Researcher: The target is a fucolectin-6-like protein from Galeoidea, possibly a single domain of it. The site combines a helical stretch with neighbouring strands and loops, and the binder is an 89-residue minibinder.

Target: MEWLQLYTTACLCLLAQTQRTAVRNVALNGVATQSSNRHTAAEAIDGRMRDYSCSSTKVEADPWWRVDLREKHQIAAIKIANSQSADKAGIYGAEIHIGDSNRNHGNDNPKCATVGRIGLGDTKTFDCRGMQGRYVNIIRPGKKHLTLCEVVVLGQPLFVIKNCE

Starting binder: DYSDEEIIVRFLLTTQPNAKAAKLVLKNSENKKILKSYAKKKGKTVKDLEKIMKITVKLGFSPDMSKKEQLKQIKKKLKIADKLLKEDD

Folding the sequences together gives this model.
């Protein structure tokens, strides 16, 4: 009885640790916030790549969007889907920042990339090379709005290997 | 520019903190599918990718490293991985 229970507990622990190594869209379980709301921040991480499910800020100075991944992750890549509508689009010149600091909402964390052109309705992938962070921020400098139709965060939790005993 | 698959594989090959983590990555079915697909395209096997991962793990990770030092280490690991992926027998 106890030996079988210890074996079963060790197997479940190993399975859980193995599952955490998958490179997945870790934004799906995150908490999104943004500097202002025309459309809610969560629309950018609901797993829908469709045009009409987008986050959007008001026109303001340095609008930003952030996802809190709830724990520190290693980030392989960020994918961003642009709007199909030119009138709604608002991504050109945005910056992607990844890190652990809440200072300035996380916008001062290290930069992964600057977003250049993404075609209307297109998705672009930004290589983040394993940068570590709990927060992923997208900020568009200047008096503009920020629209994100989907943000995918490909990564894995930064984990400490535990003995499954 | 690297494809999504190539970015993920290069990430998996270079970011494992120790041998135990590397073993768990290789046991995960989703990671293994990506590694196998990439290896086939490169004329390699998953065993070849595991060998690269073992080499990059040996370069180590120190909890005392600054973020700048960590990024420099990752760049070094990427150079090694890229070289080994291009080597033919």
């Amino acid at each position: 009885m106890e030996w079988l229970q210890l074996y079963t507990t060790a197997c479940l622990c190993l399975l859980a640790q193995t599952q955490r190594t998958a490179v997945r869209n870790v934004a799906l379980n995150g908490v999104a916030t943004q500097s202002s709301n025309r459309h809610t921040a969560a629309e950018a991480i609901d797993g829908r790549m469709r045009d009409y499910s987008c986050s959007s800020t008001k026109v303001e100075a340095d609008p930003w969007w952030r996802v809190d991944l709830r724990e520190k992750h290693q980030i392989a890549a960020i994918k961003i889907a642009n709007s199909q509508s030119a009138d709604k689009a608002g991504i050109y010149g945005a910056e992607i920042h990844i890190g652990d600091s809440n200072r300035n909402h996380g916008n001062d964390n290290p930069k992964c990339a600057t977003v250049g052109r993404i075609g209307l309705g297109d998705t672009k992938t930004f290589d983040c090379r394993g940068m570590q962070g709990r927060y992923v921020n997208i900020i568009r400098p200047g008096k503009k709005h920020l629209t994100l139709c989907e943000v995918v965060v490909l990564g894995q939790p930064l984990f400490v290997i535990k003995n499954c005993e | 520019d690297y494809s999504d698959e190539e970015i993920i594989v290069r990430f998996l090959l270079t970011t494992q903190p120790n041998a135990k983590a590397a073993k768990l990555v290789l046991k995960n079915s989703e990671n293994k599918k990506i590694l196998k697909s990439y290896a086939k395209k490169k004329g390699k096997t998953v065993k070849d990718l595991e060998k690269i991962m073992k080499i990059t793990v040996k370069l180590g990770f120190s909890p005392d490293m600054s973020k700048k030092e960590q990024l420099k280490q990752i760049k070094k690991k990427l150079k090694i991985a890229d070289k080994l992926l291009k080597e033919d027998d």

How do they meet?

Modeller: The binder's first helix lies against the target's strands, while its second and third meet the helical stretch and nearby loops. All structures here, and all verdicts on whether a mutation helps or hurts binding, are computed rather than measured.

Researcher: What happens to the binder with glutamate in place of Asp4, glutamine in place of Phe11 and asparagine in place of Glu30?

Modeller: Asp4 and Glu30 form salt bridges with target Lys79 and Arg24, and Phe11 nestles among target Val23, Gln74, Ile75, Ala76, Gly130 and Gln156. Predicted binding is much weaker. Glu4 keeps its bridge, Asn30 loses contact, and Gln11 makes hydrogen bonds that probably cannot replace the ring's packing.

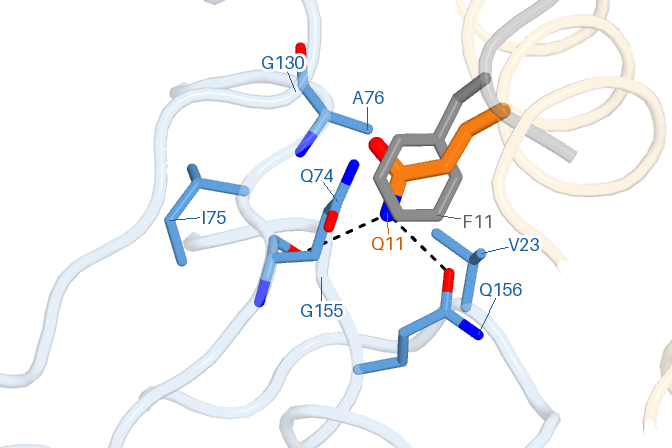
Glutamine (orange) in place of Phe11 (gray), with target residues in blue, including Val23, Gln74 and Ala76. Throughout, dashed lines are the polar contacts of just the one model drawn; the discussion ignores those that don't recur across predictions.

Researcher: And glutamine in place of Leu71?

Modeller: Leu71, in the fifth helix, only grazes target Met131. The modelled interface improves, making this mutant the running best. Gln71 rests against Met131 and hydrogen-bonds to the backbone of target Arg129, a likely advantage of an amide over a hydrocarbon.

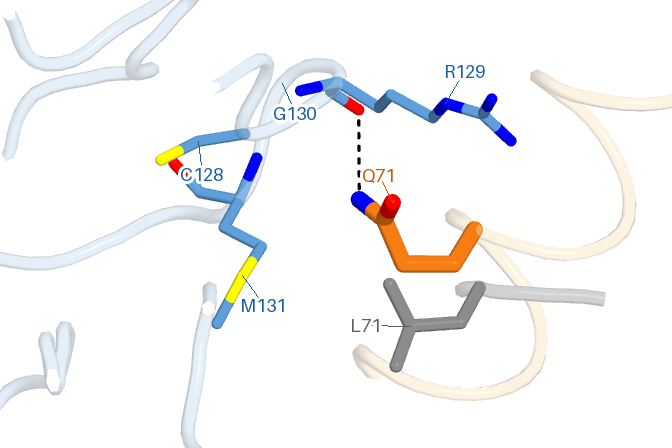
Glutamine in place of Leu71, near target Arg129 and Met131.

Researcher: Proline in place of both Ala21 and Lys67, with glutamate in place of Lys75?

Modeller: Ala21, in the second helix, touches target Phe159, Lys67 bonds to target Asp100 and Gln132, and Lys75 has no lasting partner. Predicted binding is stronger, so all three carry forward. Pro21 also reaches target Ile161, Pro67 loses contact, and Glu75 pairs with target Arg129, while binder Arg10 pairs with target Asp127. Better charge matching may contribute, though no mutation is isolated.

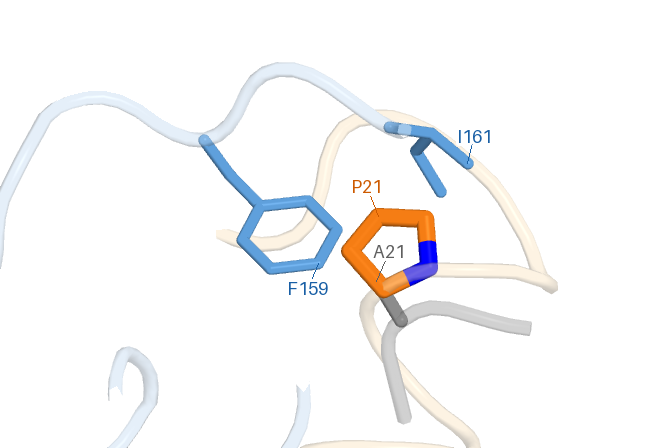
Proline in place of Ala21, near target Phe159 and Ile161.

Researcher: Tyrosine in place of Ile8, leucine in place of Phe11 and alanine in place of Leu12?

Modeller: All three original side chains touch target Val23. The modelled interface deteriorates sharply, leaving no reliable placement for the binder. Reshaping this hydrophobic face probably spoils its fit.

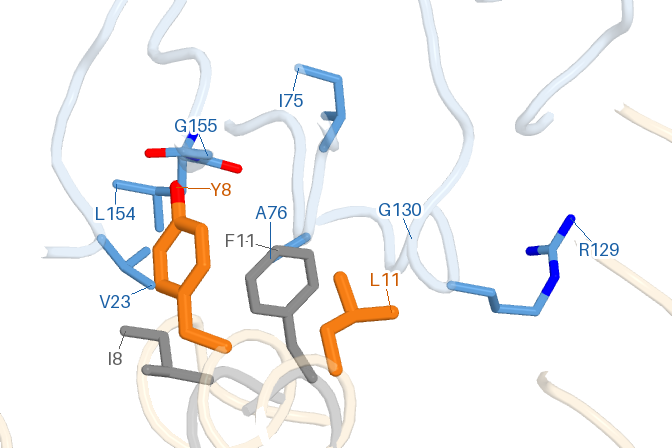
Leucine in place of Phe11 and tyrosine in place of Ile8, overlaid on the earlier pose near target Val23.

Researcher: What about leucine in place of Pro21, threonine in place of Leu24 and methionine in place of Gln71?

Modeller: Pro21 touches target Phe159 and Ile161, Leu24 touches target Gln17 and Phe159, and Gln71 holds target Arg129's backbone. The combination is predicted to destabilize the complex. Leu21 moves to target Val160 and Thr24 toward target Thr18. Met71 cannot keep the hydrogen bond, and binder Glu75 loses its salt bridge, losses that may outweigh the new packing.

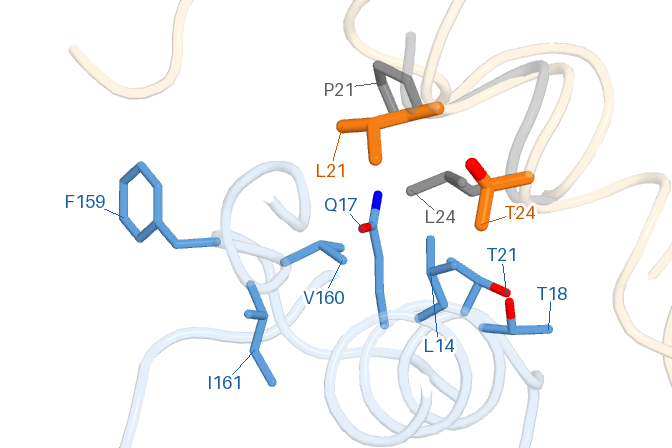
Threonine in place of Leu24 and leucine in place of Pro21, near target Thr18 and Val160.

Researcher: Proline in place of Glu75?

Modeller: Glu75 links the fifth helix to target Arg129. Predicted binding is far weaker. Pro75 finds no steady partner and the binder shifts, plausibly because proline both removes the charge and disturbs the helix.

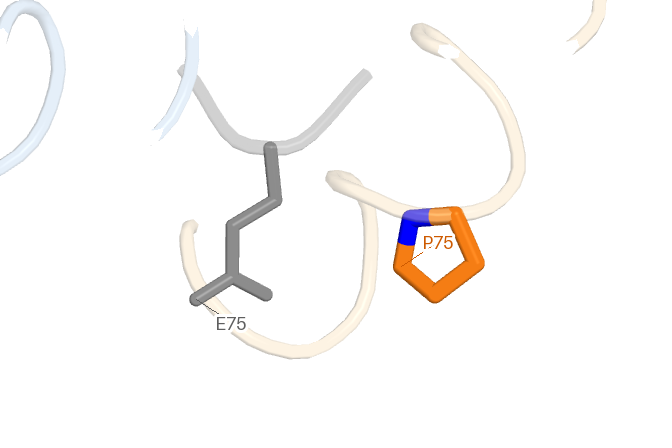
Proline in place of Glu75, with the old binder overlaid on the new pose.

Researcher: Glutamate in place of Gln71?

Modeller: Gln71 contacts target Met131 and the Arg129 backbone. The modelled interface deteriorates. Glu71 forms a salt bridge with that arginine, but binder Glu75 and Arg10 lose theirs. The glutamates may compete, and a carboxylate cannot donate a hydrogen bond as an amide can.

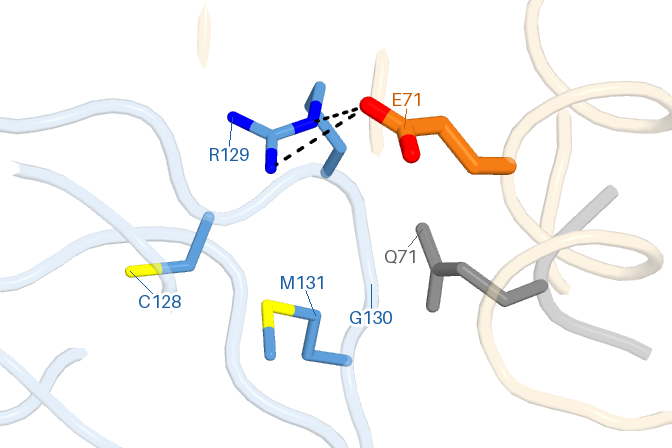
Glutamate in place of Gln71, near target Arg129 and Met131.

Researcher: Arginine in place of Ile7, isoleucine in place of Leu24 and glutamine in place of Lys27?

Modeller: Ile7 lies against target Ala76 and Asp127, Leu24 against target Gln17 and Phe159, and Lys27 skims target Thr18. Predicted binding is much weaker. No dependable arrangement emerges, so contacts cannot identify the cause.

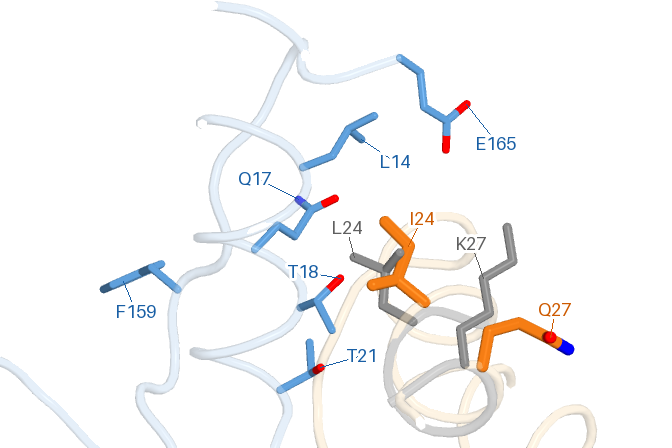
Isoleucine in place of Leu24 and glutamine in place of Lys27, near target Gln17 and Thr18.

Researcher: How about leucine in place of Phe11, isoleucine in place of Lys20 and tyrosine in place of Glu75?

Modeller: Phe11 fills its pocket, Lys20 touches target Ile161, and Glu75 pairs with target Arg129. These mutations are predicted to destabilize the complex greatly. Leu11 misses target Ile75 and Gly130, Ile20 meets target Thr21 and Val160, and Tyr75 touches the arginine without a salt bridge. An underfilled pocket and the lost charge could both matter.

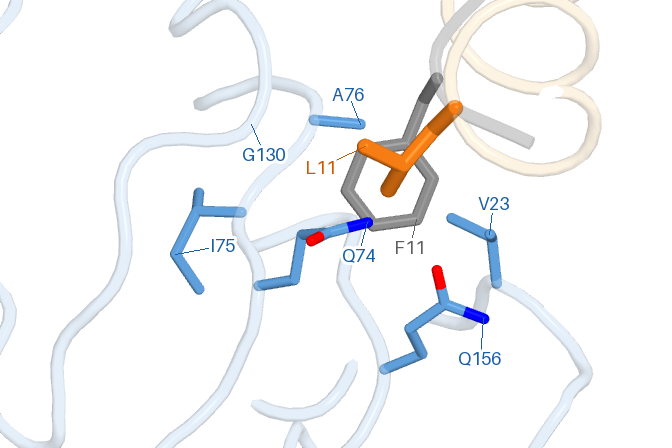
Leucine in place of Phe11, near target Val23, Ile75 and Gly130.

Researcher: Alanine in place of Tyr2?

Modeller: Tyr2, near the chain's start, only brushes target Asp127. Predicted binding is essentially unchanged, and the running best stays. Ala2 makes no lasting contact, suggesting the ring adds little.

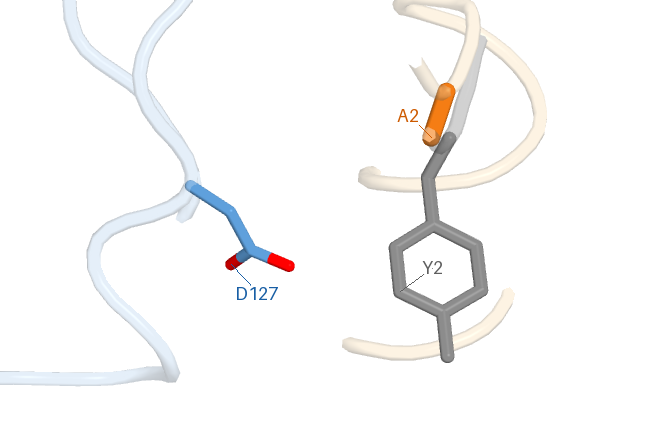
Alanine in place of Tyr2, near target Asp127.

Researcher: Phenylalanine in place of Leu24?

Modeller: Leu24 sits against target Gln17 and Phe159. Predicted binding is weaker. Phe24 keeps both partners and adds target Leu14, Thr18 and Thr21, so the contacts do not explain the loss.

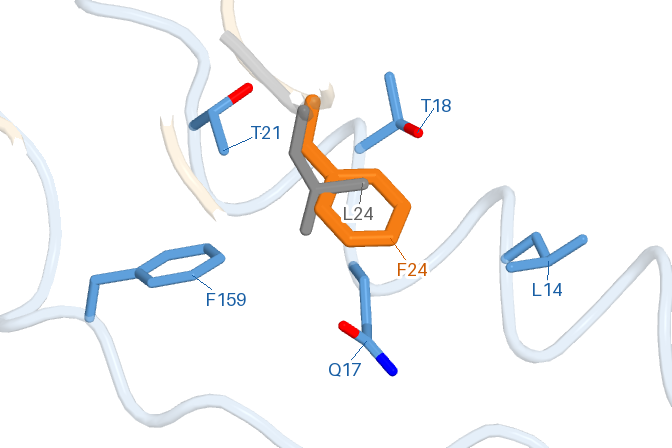
Phenylalanine in place of Leu24, near target Leu14, Gln17 and Phe159.

Researcher: Histidine in place of Leu12, threonine in place of Gln16 and tryptophan in place of Gln71?

Modeller: Leu12 covers target Val23, Gln16 grazes target Gln156, and Gln71 bonds to target Arg129. The modelled interface deteriorates severely, and the binder's position becomes uncertain. A more polar hydrophobic face and the missing amide at 71 are possible causes.

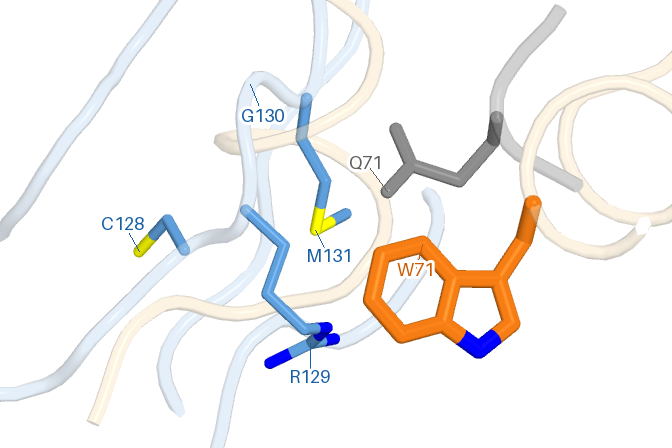
Tryptophan in place of Gln71, overlaid on the earlier pose near target Arg129 and Met131.

Researcher: Phenylalanine in place of Ile7, with alanine in place of both Thr15 and Val25?

Modeller: Ile7 touches target Ala76 and Asp127, Thr15 target Gln74, and Val25 target Thr21. Predicted binding is far weaker. Phe7 reaches target Ala77 and Thr125, Ala15 nearly loses contact, and Ala25 keeps its partner. Binder Asp4 loses its hydrogen bond and Phe11 some packing, so the new ring may crowd its neighbours.

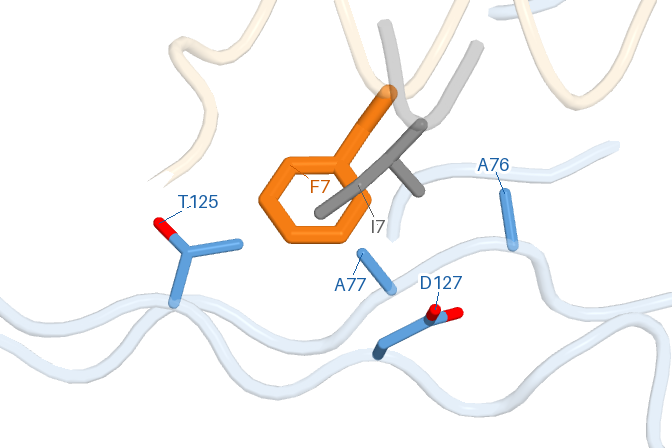
Phenylalanine in place of Ile7, near target Ala77, Thr125 and Asp127.

Researcher: And proline in place of Thr15, arginine in place of Pro21 and lysine in place of Gln70?

Modeller: Thr15 meets target Gln74, Pro21 target Phe159 and Ile161, and Gln70 hydrogen-bonds to target Gln132. The modelled interface holds about level, and the mutant is not kept. Pro15 and Lys70 lose contact, but Arg21 hydrogen-bonds to target Gln156 and nearby backbone, perhaps compensating.

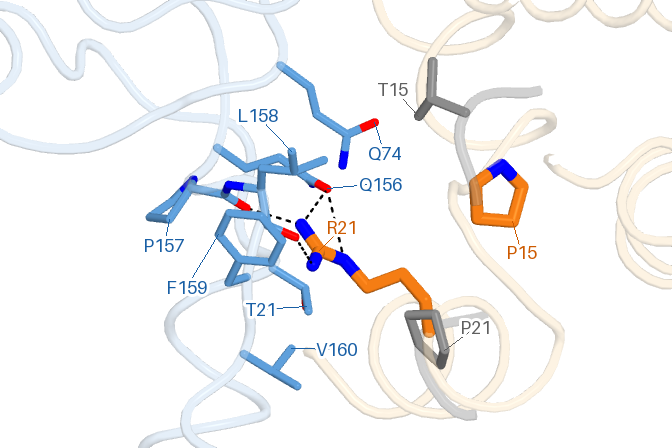
Arginine in place of Pro21 and proline in place of Thr15, near target Gln74 and Gln156.

Researcher: Leucine in place of Gln16, with tryptophan in place of both Leu24 and Asn31?

Modeller: Gln16 skims target Gln156, Leu24 touches target Gln17 and Phe159, and Asn31 bonds to target Thr21's backbone. This set is predicted to destabilize the complex severely. No trustworthy placement remains, possibly because the bulky rings cannot fit beside the target's helix.

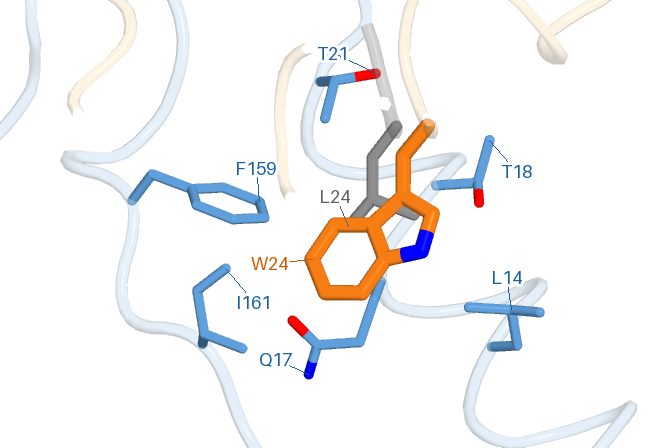
Tryptophan in place of Leu24, overlaid on the earlier pose near target Gln17 and Phe159.

Researcher: Histidine in place of Asp4, methionine in place of Leu12 and tryptophan in place of Gln70?

Modeller: Asp4 bonds to target Lys79 and Thr125, Leu12 touches target Val23, and Gln70 bonds to target Gln132. Predicted binding is much weaker. Met12 keeps its contact, His4 keeps the hydrogen bond but loses the salt bridge, and Trp70 trades its hydrogen bond for packing. Those polar losses are plausible causes.

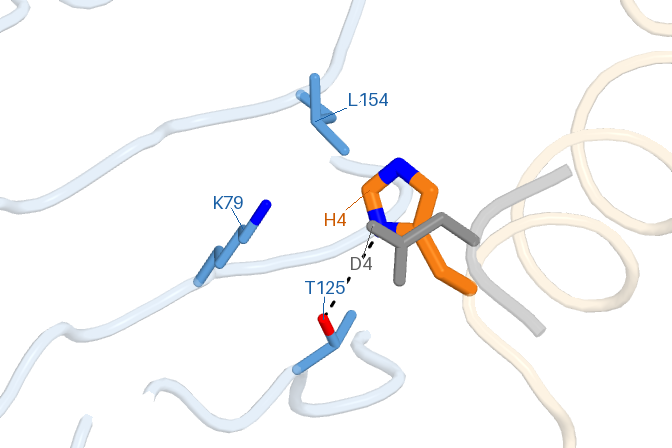
Histidine in place of Asp4, near target Lys79, Thr125 and Leu154.

Researcher: Glutamate in place of Lys41, alanine in place of Met53 and arginine in place of Lys77?

Modeller: These sit in the third, fourth and fifth helices, without steady target contact. The modelled interface improves, and the mutant becomes the running best. The new side chains also lack target partners, while binder Ile8 gains target Leu154 and binder Val25 gains target Val160. The effect is presumably indirect, and the contacts leave its cause unclear.

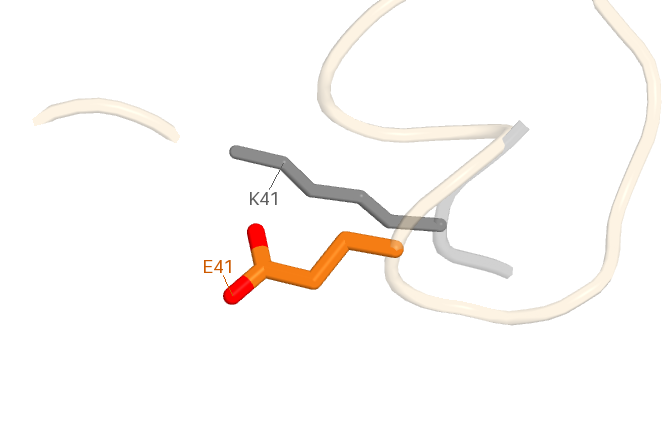
Glutamate in place of binder Lys41.

Researcher: Which design is best overall?

Modeller: That one, with much stronger predicted binding than the start. It carries Pro21, Glu41, Ala53, Pro67, Gln71, Glu75 and Arg77.

Final binder: DYSDEEIIVRFLLTTQPNAKPAKLVLKNSENKKILKSYAKEKGKTVKDLEKIAKITVKLGFSPDMSPKEQQKQIEKRLKIADKLLKEDD

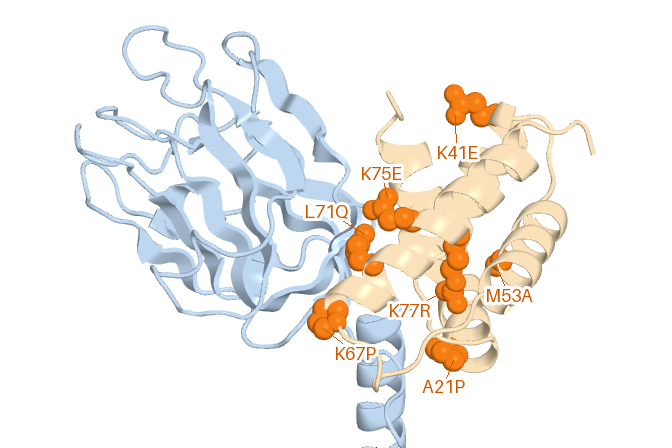
The final complex, with the target pale blue, the binder pale orange and side chains that differ from the start as orange spheres.

Researcher: What does this target want from a binder?

Modeller: The predictions favor a hydrophobic first-helix face, with aromatic Phe11 filling the pocket by target Val23 and Ala76, flanked by aliphatic Ile7, Ile8 and Leu12. Around it they favor complementary charges: binder Asp4, Arg10 and Glu75 opposite target Lys79, Asp127 and Arg129. Amides at binder positions 31 and 71 engage the target's backbone, and leucine suits binder position 24.

Single mutations argue against proline at 75, glutamate at 71 and phenylalanine at 24. Combined mutations also warn, less specifically, against losing the ring at 11, enlarging 7 or removing the acid at 4. Extra contacts alone do not ensure stronger predicted binding.